Side-chain requirements for a nanobody against a gamma-glutamylcyclotransferase family protein

A binder at this site has to cover exposed leucine and phenylalanine side chains while accommodating the charged and polar groups around them, which are costly to remove from water without a partner. The site is a largely helical surface on a gamma-glutamylcyclotransferase family protein from a Syntrophomonadaceae bacterium, and the binder is a 120-residue nanobody. None of the designs has been made or assayed, so all structures and binding effects are predictions.

Target sequence: MGELVFVYGTLMREQGNHRRFFQGNPEVEFVDEGVVEGLGLYKVAAGYPGAVREKGAFTRGEVFRVSRRVLRSLDLLEDEGDLYIRRKTQVRLQSGAMVEAWVYLWNRKPDPKTRVSEHEQPWCSSSPTGKRIL

Starting nanobody: QVQLQESGGGLVQPGGSLRLSCAASGSTSKILLMGWYRQAPGKQREQVATILVYGTGRYADSVKGRFTISRDNAKNTVYLQMNSLKPEDTAVYYCNAFLLLRERSLGDSWGQGTQVTVSS

Predicted complex (target, then binder):
């Protein structure tokens, strides 16, 4: 039994937190790439993005199936209830299917100057390498 | 600030077992995951096993089936049960905690390391 989560930042494959939280985790399964309509994407800090509801925008990302335990750990990472708010939304998968998934929405007003245009998505860290912490 | 105290290292024969412990103290509510890394002479530090505060363990391919990571959240302690030890497991083993810092910046805390030697 698992929960679908749509990620659009550091948890996507090839991004810094994917290695630590998802890669090799038997409670996590990649499902597909996807798009959420009605979300605008912003560089809310150095090193990670945030998405907010925005008519006419979309945000590209990836859908994973995770256990409820992993979802609880993601809530800690995302500071759920303060910095991000977790909500269900409809995701259009690359396969064409529509699924309902959890999304972490930025819970602050973003600076319009930090908007990531749809052409520049999916989001990517500006660092060409994640630092090898190991 | 999080401080990590490792224990349980030592000298063991091939095929033997050891159990490493790492107790975390300080601002432990900010810990997102903990793990064990190791560094053999002349090699880079490598991940051995990690565990999310809510989740199961993950393992390097070289230790799958032989090592088990577990966590006691009440004690903020992580354990590495190391079975069927081989000479190539010889290394200094480091405990790591990955932390949520202020304003969602992320950081690591490291233990001082404990030597594991597997030798006839």
């Amino acid at each position: 039994m698992g929960e679908l989560v749509f990620v659009y930042g550091t948890l996507m494959r090839e991004q810094g937190n994917h290695r630590r939280f998802f890669q090799g985790n038997p409670e996590v399964e990649f499902v597909d790439e996807g798009v959420v309509e009605g979300l605008g994407l912003y560089k809310v800090a150095a090193g990670y993005p945030g998405a907010v509801r925005e008519k006419g925008a979309f945000t590209r990302g990836e859908v994973f199936r995770v256990s409820r335990r992993v979802l609880r750990s993601l809530d800690l990472l995302e500071d759920e209830g303060d910095l991000y708010i977790r909500r269900k939304t409809q995701v259009r998968l690359q396969s064409g299917a529509m699924v309902e998934a959890w999304v972490y929405l930025w819970n602050r007003k973003p600076d319009p100057k930090t908007r990531v245009s749809e052409h520049e998505q999916p989001w990517c860290s500006s660092s060409p390498t994640g630092k090898r912490i190991l | 600030q999080v401080q990590l105290q490792e224990s349980g290292g030592g000298l063991v024969q091939p095929g033997g077992s050891l159990r490493l412990s790492c107790a975390a103290s300080g601002s432990t509510s900010k810990i997102l995951l903990m793990g064990w890394y190791r560094q053999a002479p002349g090699k880079q530090r490598e991940q051995v096993a990690t565990i999310l505060v809510y989740g199961t363990g993950r393992y390097a391919d070289s230790v799958k089936g032989r090592f088990t990571i577990s966590r006691d959240n009440a004690k903020n302690t992580v354990y590495l049960q190391m079975n069927s030890l081989k000479p190539e497991d010889t290394a200094v083993y480091y405990c790591n905690a990955f932390l949520l810092l202020r304003e969602r910046s992320l950081g690591d805390s490291w233990g001082q390391g404990t030597q594991v030697t597997v030798s006839s």

Residues are numbered sequentially along each chain, without an antibody numbering scheme. Target residues are labelled as such, and all others belong to the binder.

All three binding loops reach the site. In CDR1, L32 and L33 together cover target R20, F21, L76 and L77. CDR2 lies along the target helix spanning R69 to L76 and the target loop spanning Q23 to E27. CDR3 forms salt bridges from R104 to target E78 and from D108 to target R20. Each design below is built on and compared with the working design, the best one up to that point.

(1) L32->G, N96->Y and R104->G, applied to the starting nanobody, yield a much looser predicted binder. Originally, L32 rests against target F21, L76 and L77, and N96 grazes target R20. Besides its salt bridge, R104 contacts target Y48 and L83 and hydrogen-bonds to the backbone of target L77. The variant cannot be placed reliably on the target. Removing two contacting side chains is a plausible cause, but the mutations cannot be judged separately.

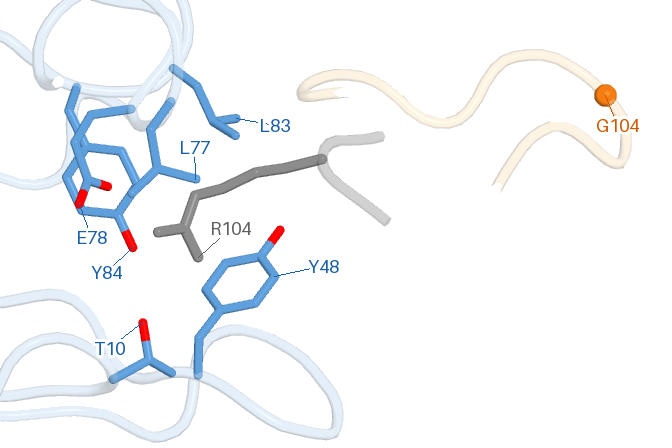
R104->G overlaid on the earlier design's pose near target Y48, E78 and L83, with the old side chain gray, the new one orange and target residues blue. Throughout, dashed lines are the polar contacts of just the one model drawn; the text counts only contacts that most of the models share.

(2) Predicted binding with G55->A worsens. This CDR2 glycine only skims target E27 and R69, and the alanine variant has no dependable bound model. The contacts do not explain the loss, although the loop may need a backbone shape that glycine adopts more easily.

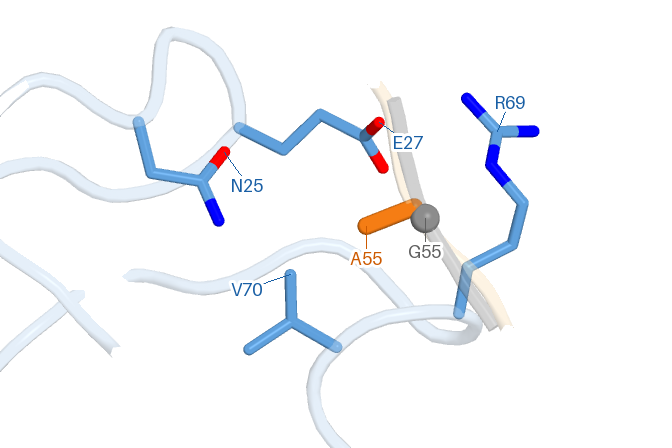
G55->A beside target N25, E27, R69 and V70.

(3) Next to the working design, the N96->P variant is predicted to bind far worse. N96 sits at the base of CDR3 in marginal contact with target R20, and the variant's binding geometry is uncertain. Proline restricts the backbone and lacks an amide hydrogen, so it may disturb the structure that supports the loop.

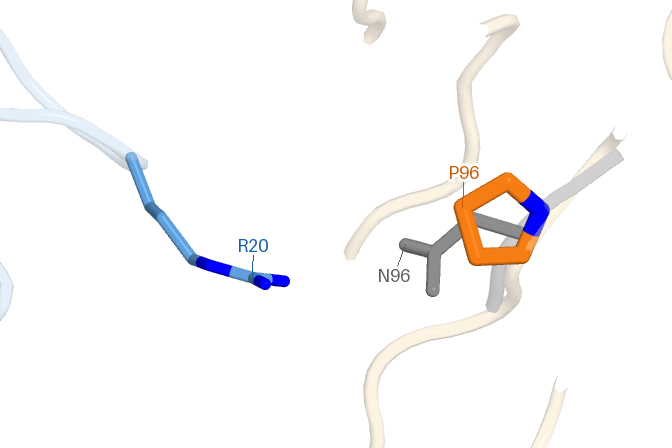
N96->P overlaid on the earlier design's pose near target R20.

(4) F98->Y, when placed in the working design, favorably shifts predicted binding. This CDR3 ring still lies against target R20 and F21, and its new hydroxyl hydrogen-bonds to target N17. The gain probably comes from adding a polar partner while preserving the aromatic contact, even though R58 no longer rests against target R20. The mutation is carried forward.

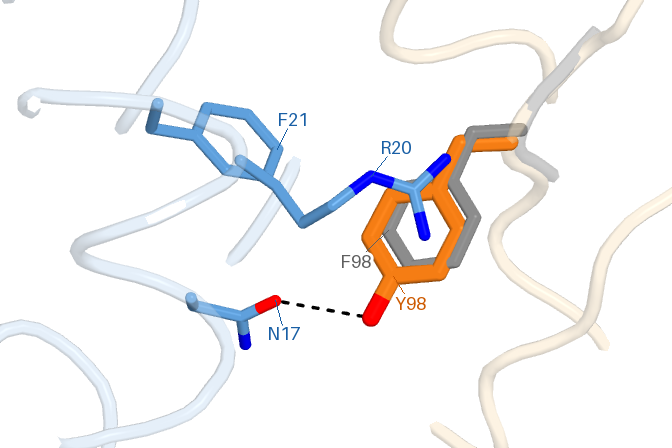
F98->Y with target N17, R20 and F21.

(5) R104->M, applied to this binder, yields a much looser binder in the prediction. In the working design, the arginine lies against target Y48, L83 and Y84 and pairs with target E78. Methionine offers a long, flexible chain without charge or hydrogen-bond donors, which may suit this mixed surface poorly. No reliable complex is available to confirm that.

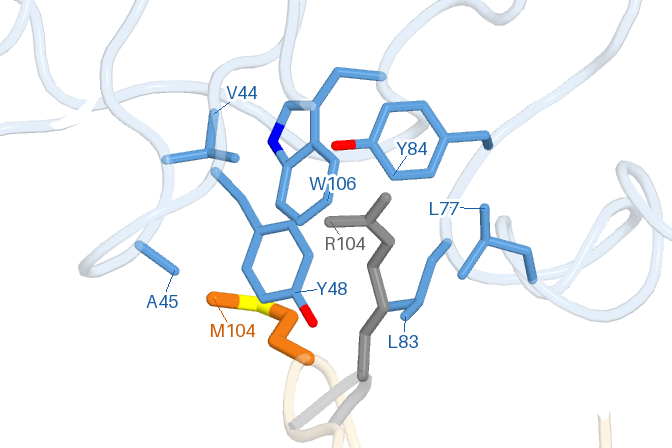
R104->M among target Y48, L83, Y84 and W106.

(6) Computed binding with R104->G worsens. Glycine loses the salt bridge to target E78 and keeps only a glancing contact with target Y48 and L83. Made alone here, the mutation indicates that the arginine side chain contributes, whether through its charge, its reach or both.

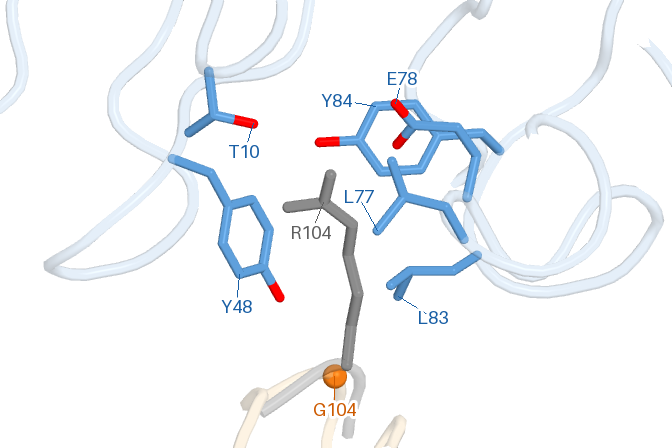
R104->G with target Y48, E78, L83 and Y84.

(7) Next to the working design, the Y54->D variant is expected to bind far worse. In CDR2, Y54 spreads over target R69, R72 and L76 and makes a backbone hydrogen bond to target S73. Aspartate might seem a match for the arginines, but the variant finds no convincing placement. Its short side chain probably cannot replace the ring's broad contact.

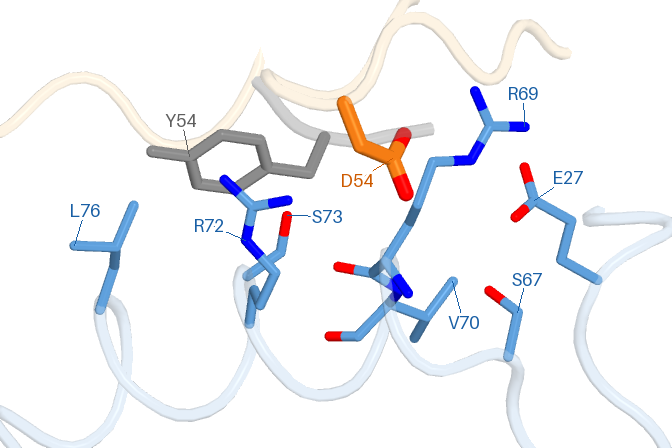
Y54->D overlaid on the earlier design's pose near target R69, R72, S73 and L76.

(8) L100->F, when placed in the working design, shifts predicted binding sharply for the worse. This CDR3 leucine only brushes target L76, L77 and D79, and the variant's orientation on the target is unresolved. A rigid nonpolar ring may fit badly where the hydrophobic patch meets an acidic residue.

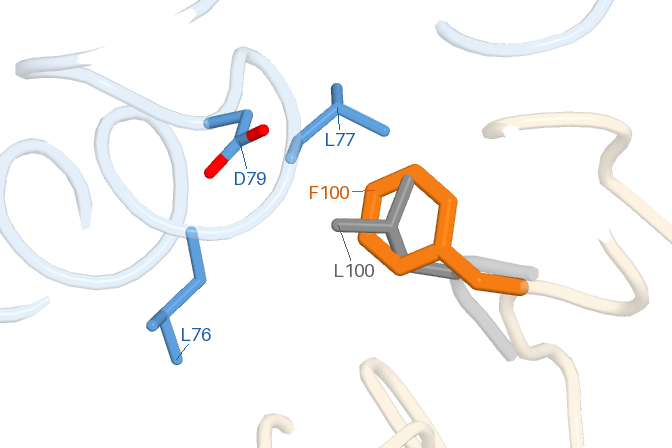
L100->F near target L76, L77 and D79.

(9) R58->M, applied to the working design, yields a much tighter predicted binder. In CDR2, the arginine hydrogen-bonds to the backbone of target R19, R20 and Q23. Methionine gives up those bonds but stays against target G24 and N25, while L52 gains contact with target V70. The arginine's bonds may not have repaid the cost of partly burying its charge. M58 joins Y98 in the working design.

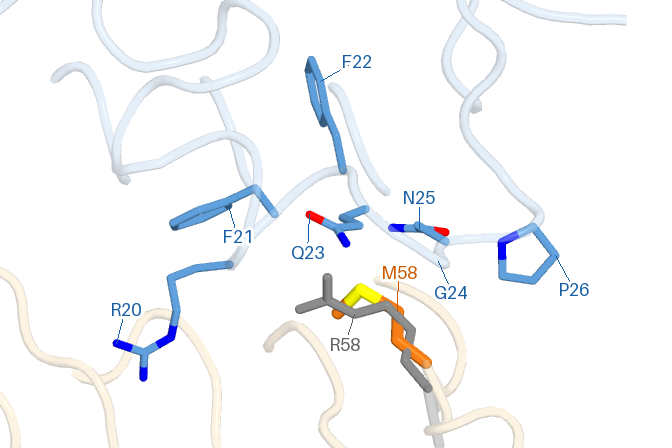
R58->M beside target R20, Q23, G24 and N25.

(10) Modelled binding with L32->W worsens greatly. Tryptophan retains the leucine's contacts with target F21, L76 and L77 and reaches target S73, hydrogen-bonding to its backbone. T56 and L100 also gain interactions. However, close contact is lost between L52 and target F21, Y54 and target S73, and T56 and target P26, suggesting that the larger ring crowds CDR2.

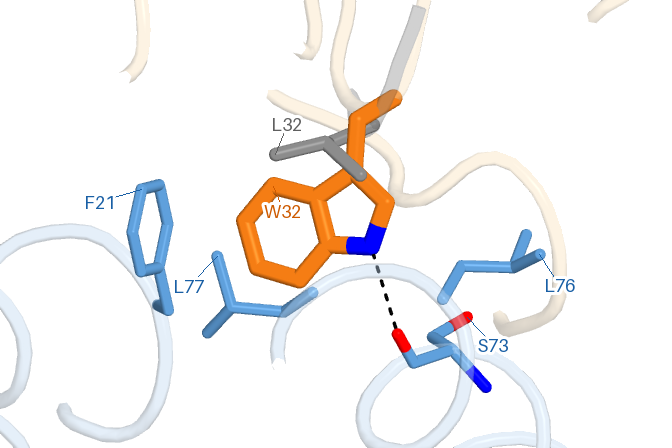
L32->W with target F21, S73, L76 and L77.

(11) Next to the working design, which now carries M58, the R104->M variant is predicted to bind worse. Here the arginine hydrogen-bonds to target T10, leans on target Y48 and pairs with target E78. Methionine settles against target D79 and L83 instead, apparently a poor exchange for those polar and aromatic partners.

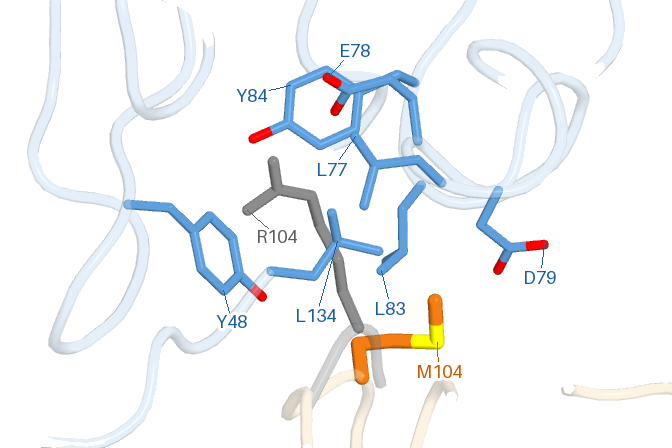
R104->M near target Y48, E78, D79 and L83.

(12) Y54->Q, when placed in the working design, causes a large unfavorable shift in predicted binding. The tyrosine covers target R69, R72, S73 and L76, with hydrogen bonds to target R72 and S73, whereas glutamine keeps only the contact with target S73. L52 also parts from target V70, and T56 trades contact with target P26 for a hydrogen bond to target E27. Because a neutral replacement fares badly as well as an acidic one, the missing ring is the likely common cause.

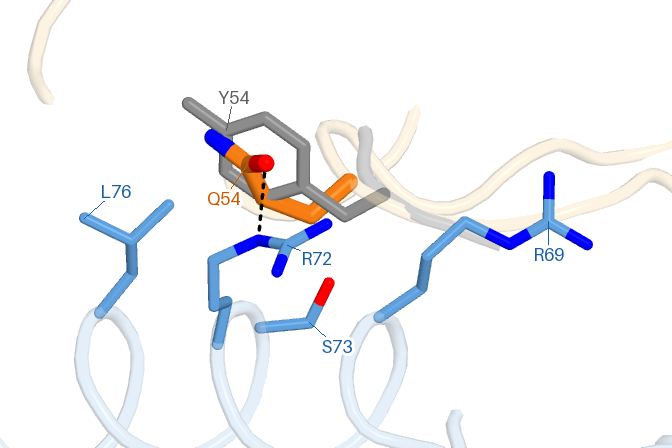
Y54->Q with target R69, R72, S73 and L76.

(13) G57->V, Y98->S and D108->Y, applied together, yield a much looser predicted binder. Position 57 in CDR2 remains peripheral. Serine at 98 loses the hydrogen bond to target N17 and the ring's coverage of target R20 and F21. Tyrosine at 108 touches and hydrogen-bonds to target R20 but cannot form the salt bridge. T56 and R104 gain interactions, while L52 and Y54 lose some along the helix. A weaker hold around target R20 is plausible, but no single mutation can be blamed.

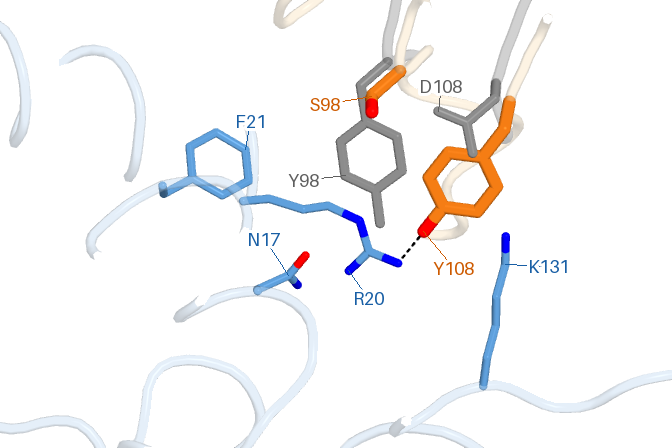
Y98->S and D108->Y around target N17, R20 and F21.

(14) Predicted binding with L52->Y worsens steeply. This CDR2 leucine nestles among target F21, V70 and S73, and the tyrosine variant gives no trustworthy bound structure. The space may favor a compact aliphatic side chain over a longer ring with a polar tip.

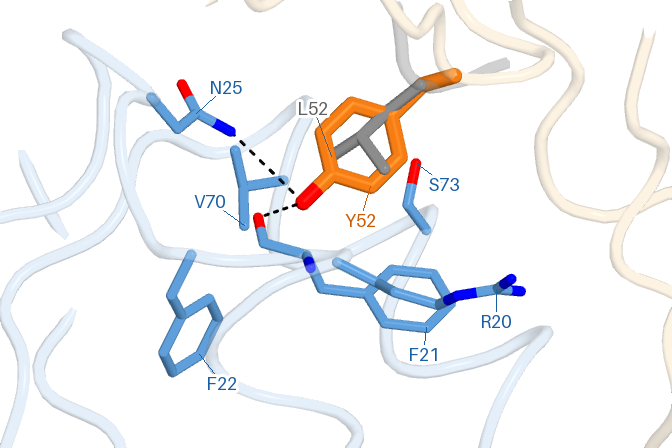
L52->Y among target F21, N25, V70 and S73.

(15) Next to the working design, the variant with V53->T, L100->K and L106->Q is predicted to bind better. T53 closes on target L76, which the valine only grazed. K100 replaces marginal contacts by lying along target L76, hydrogen-bonding to its backbone and forming a salt bridge with target D79. In the same loop, Q106 keeps the contact with target L77 and adds a hydrogen bond to target N17. R104 gains contact with target W106 and loses its salt bridge to target E78, so that pairing is dispensable here. Polar-tipped side chains appear to suit the rim of the hydrophobic patch, although their individual contributions are unknown. All three mutations are carried forward.

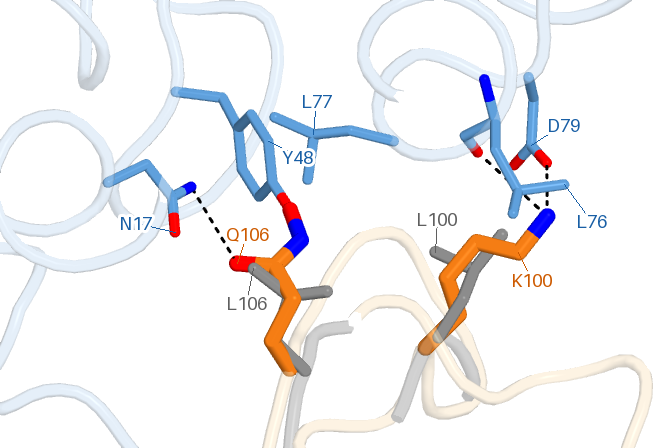
L106->Q and L100->K with target N17, L76, L77 and D79.

(16) L52->Y, R104->H and S105->M, when placed in the working design, shift computed binding strongly for the worse. Y52 keeps the leucine's neighbors and hydrogen-bonds to target N25 and the backbone of target F21. H104 stays against target Y48 and L83 and hydrogen-bonds to target E78 and the backbone of target L77, but loses target W106 and the backbone bond to target Y48. M105 makes no lasting contact, where serine skimmed target Y48. Meanwhile, T53 leaves target L76, and Y54 loses target R69 and its backbone bond to target S73. Displacement of CDR2 by Y52 would agree with design 14, though the other mutations may contribute.

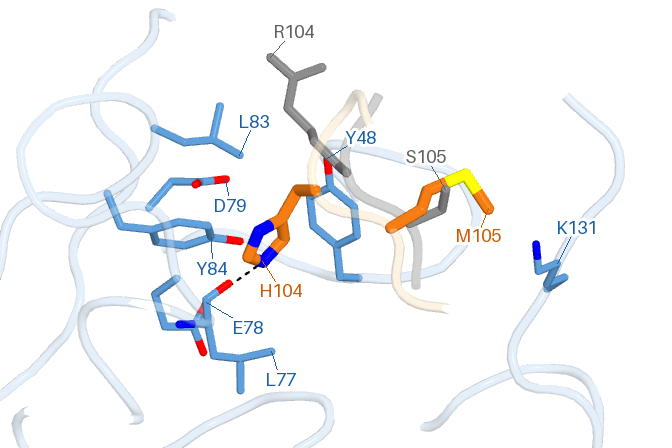
R104->H and S105->M near target Y48, L77, E78, L83 and Y84.

The best design overall is design 15, which carries V53->T, R58->M, F98->Y, L100->K and L106->Q. It is predicted to bind far better than the starting nanobody, and its interface is modelled with confidence.

Final nanobody: QVQLQESGGGLVQPGGSLRLSCAASGSTSKILLMGWYRQAPGKQREQVATILTYGTGMYADSVKGRFTISRDNAKNTVYLQMNSLKPEDTAVYYCNAYLKLRERSQGDSWGQGTQVTVSS

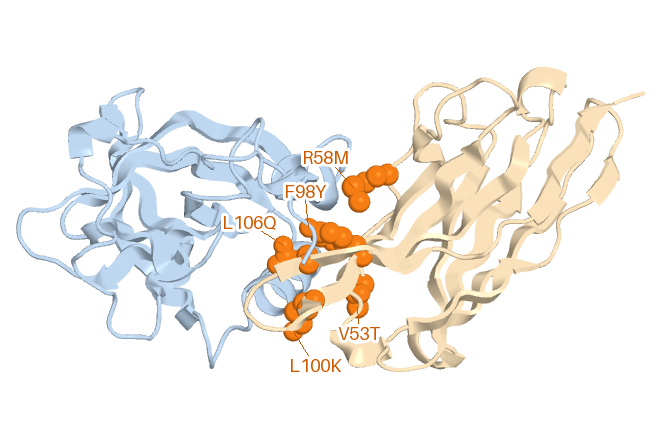
The whole final complex, with the target pale blue, the binder pale orange and the side chains that differ from the start as orange spheres.

The predictions favor a compact aliphatic center, with L32, L33 and L52 around target F21 and its nonpolar neighbors. They favor tyrosine at 54 to span the helix at target R69 to S73, and at 98 to cover target R20 and F21 while bonding to target N17. Against target G24 and N25, methionine at 58 is strongly preferred to arginine. At the rim, the favored design keeps R104 against target Y48 and D108 paired with target R20, and adds the polar T53, K100 and Q106, which are supported only as a group.

The predictions disfavor larger aromatic rings at 32, 52 and 100, smaller polar residues at 54, alanine at 55, proline at 96, and methionine or glycine at 104. They favor new hydrogen bonds mainly when the existing fit of CDR2 against the target helix is preserved.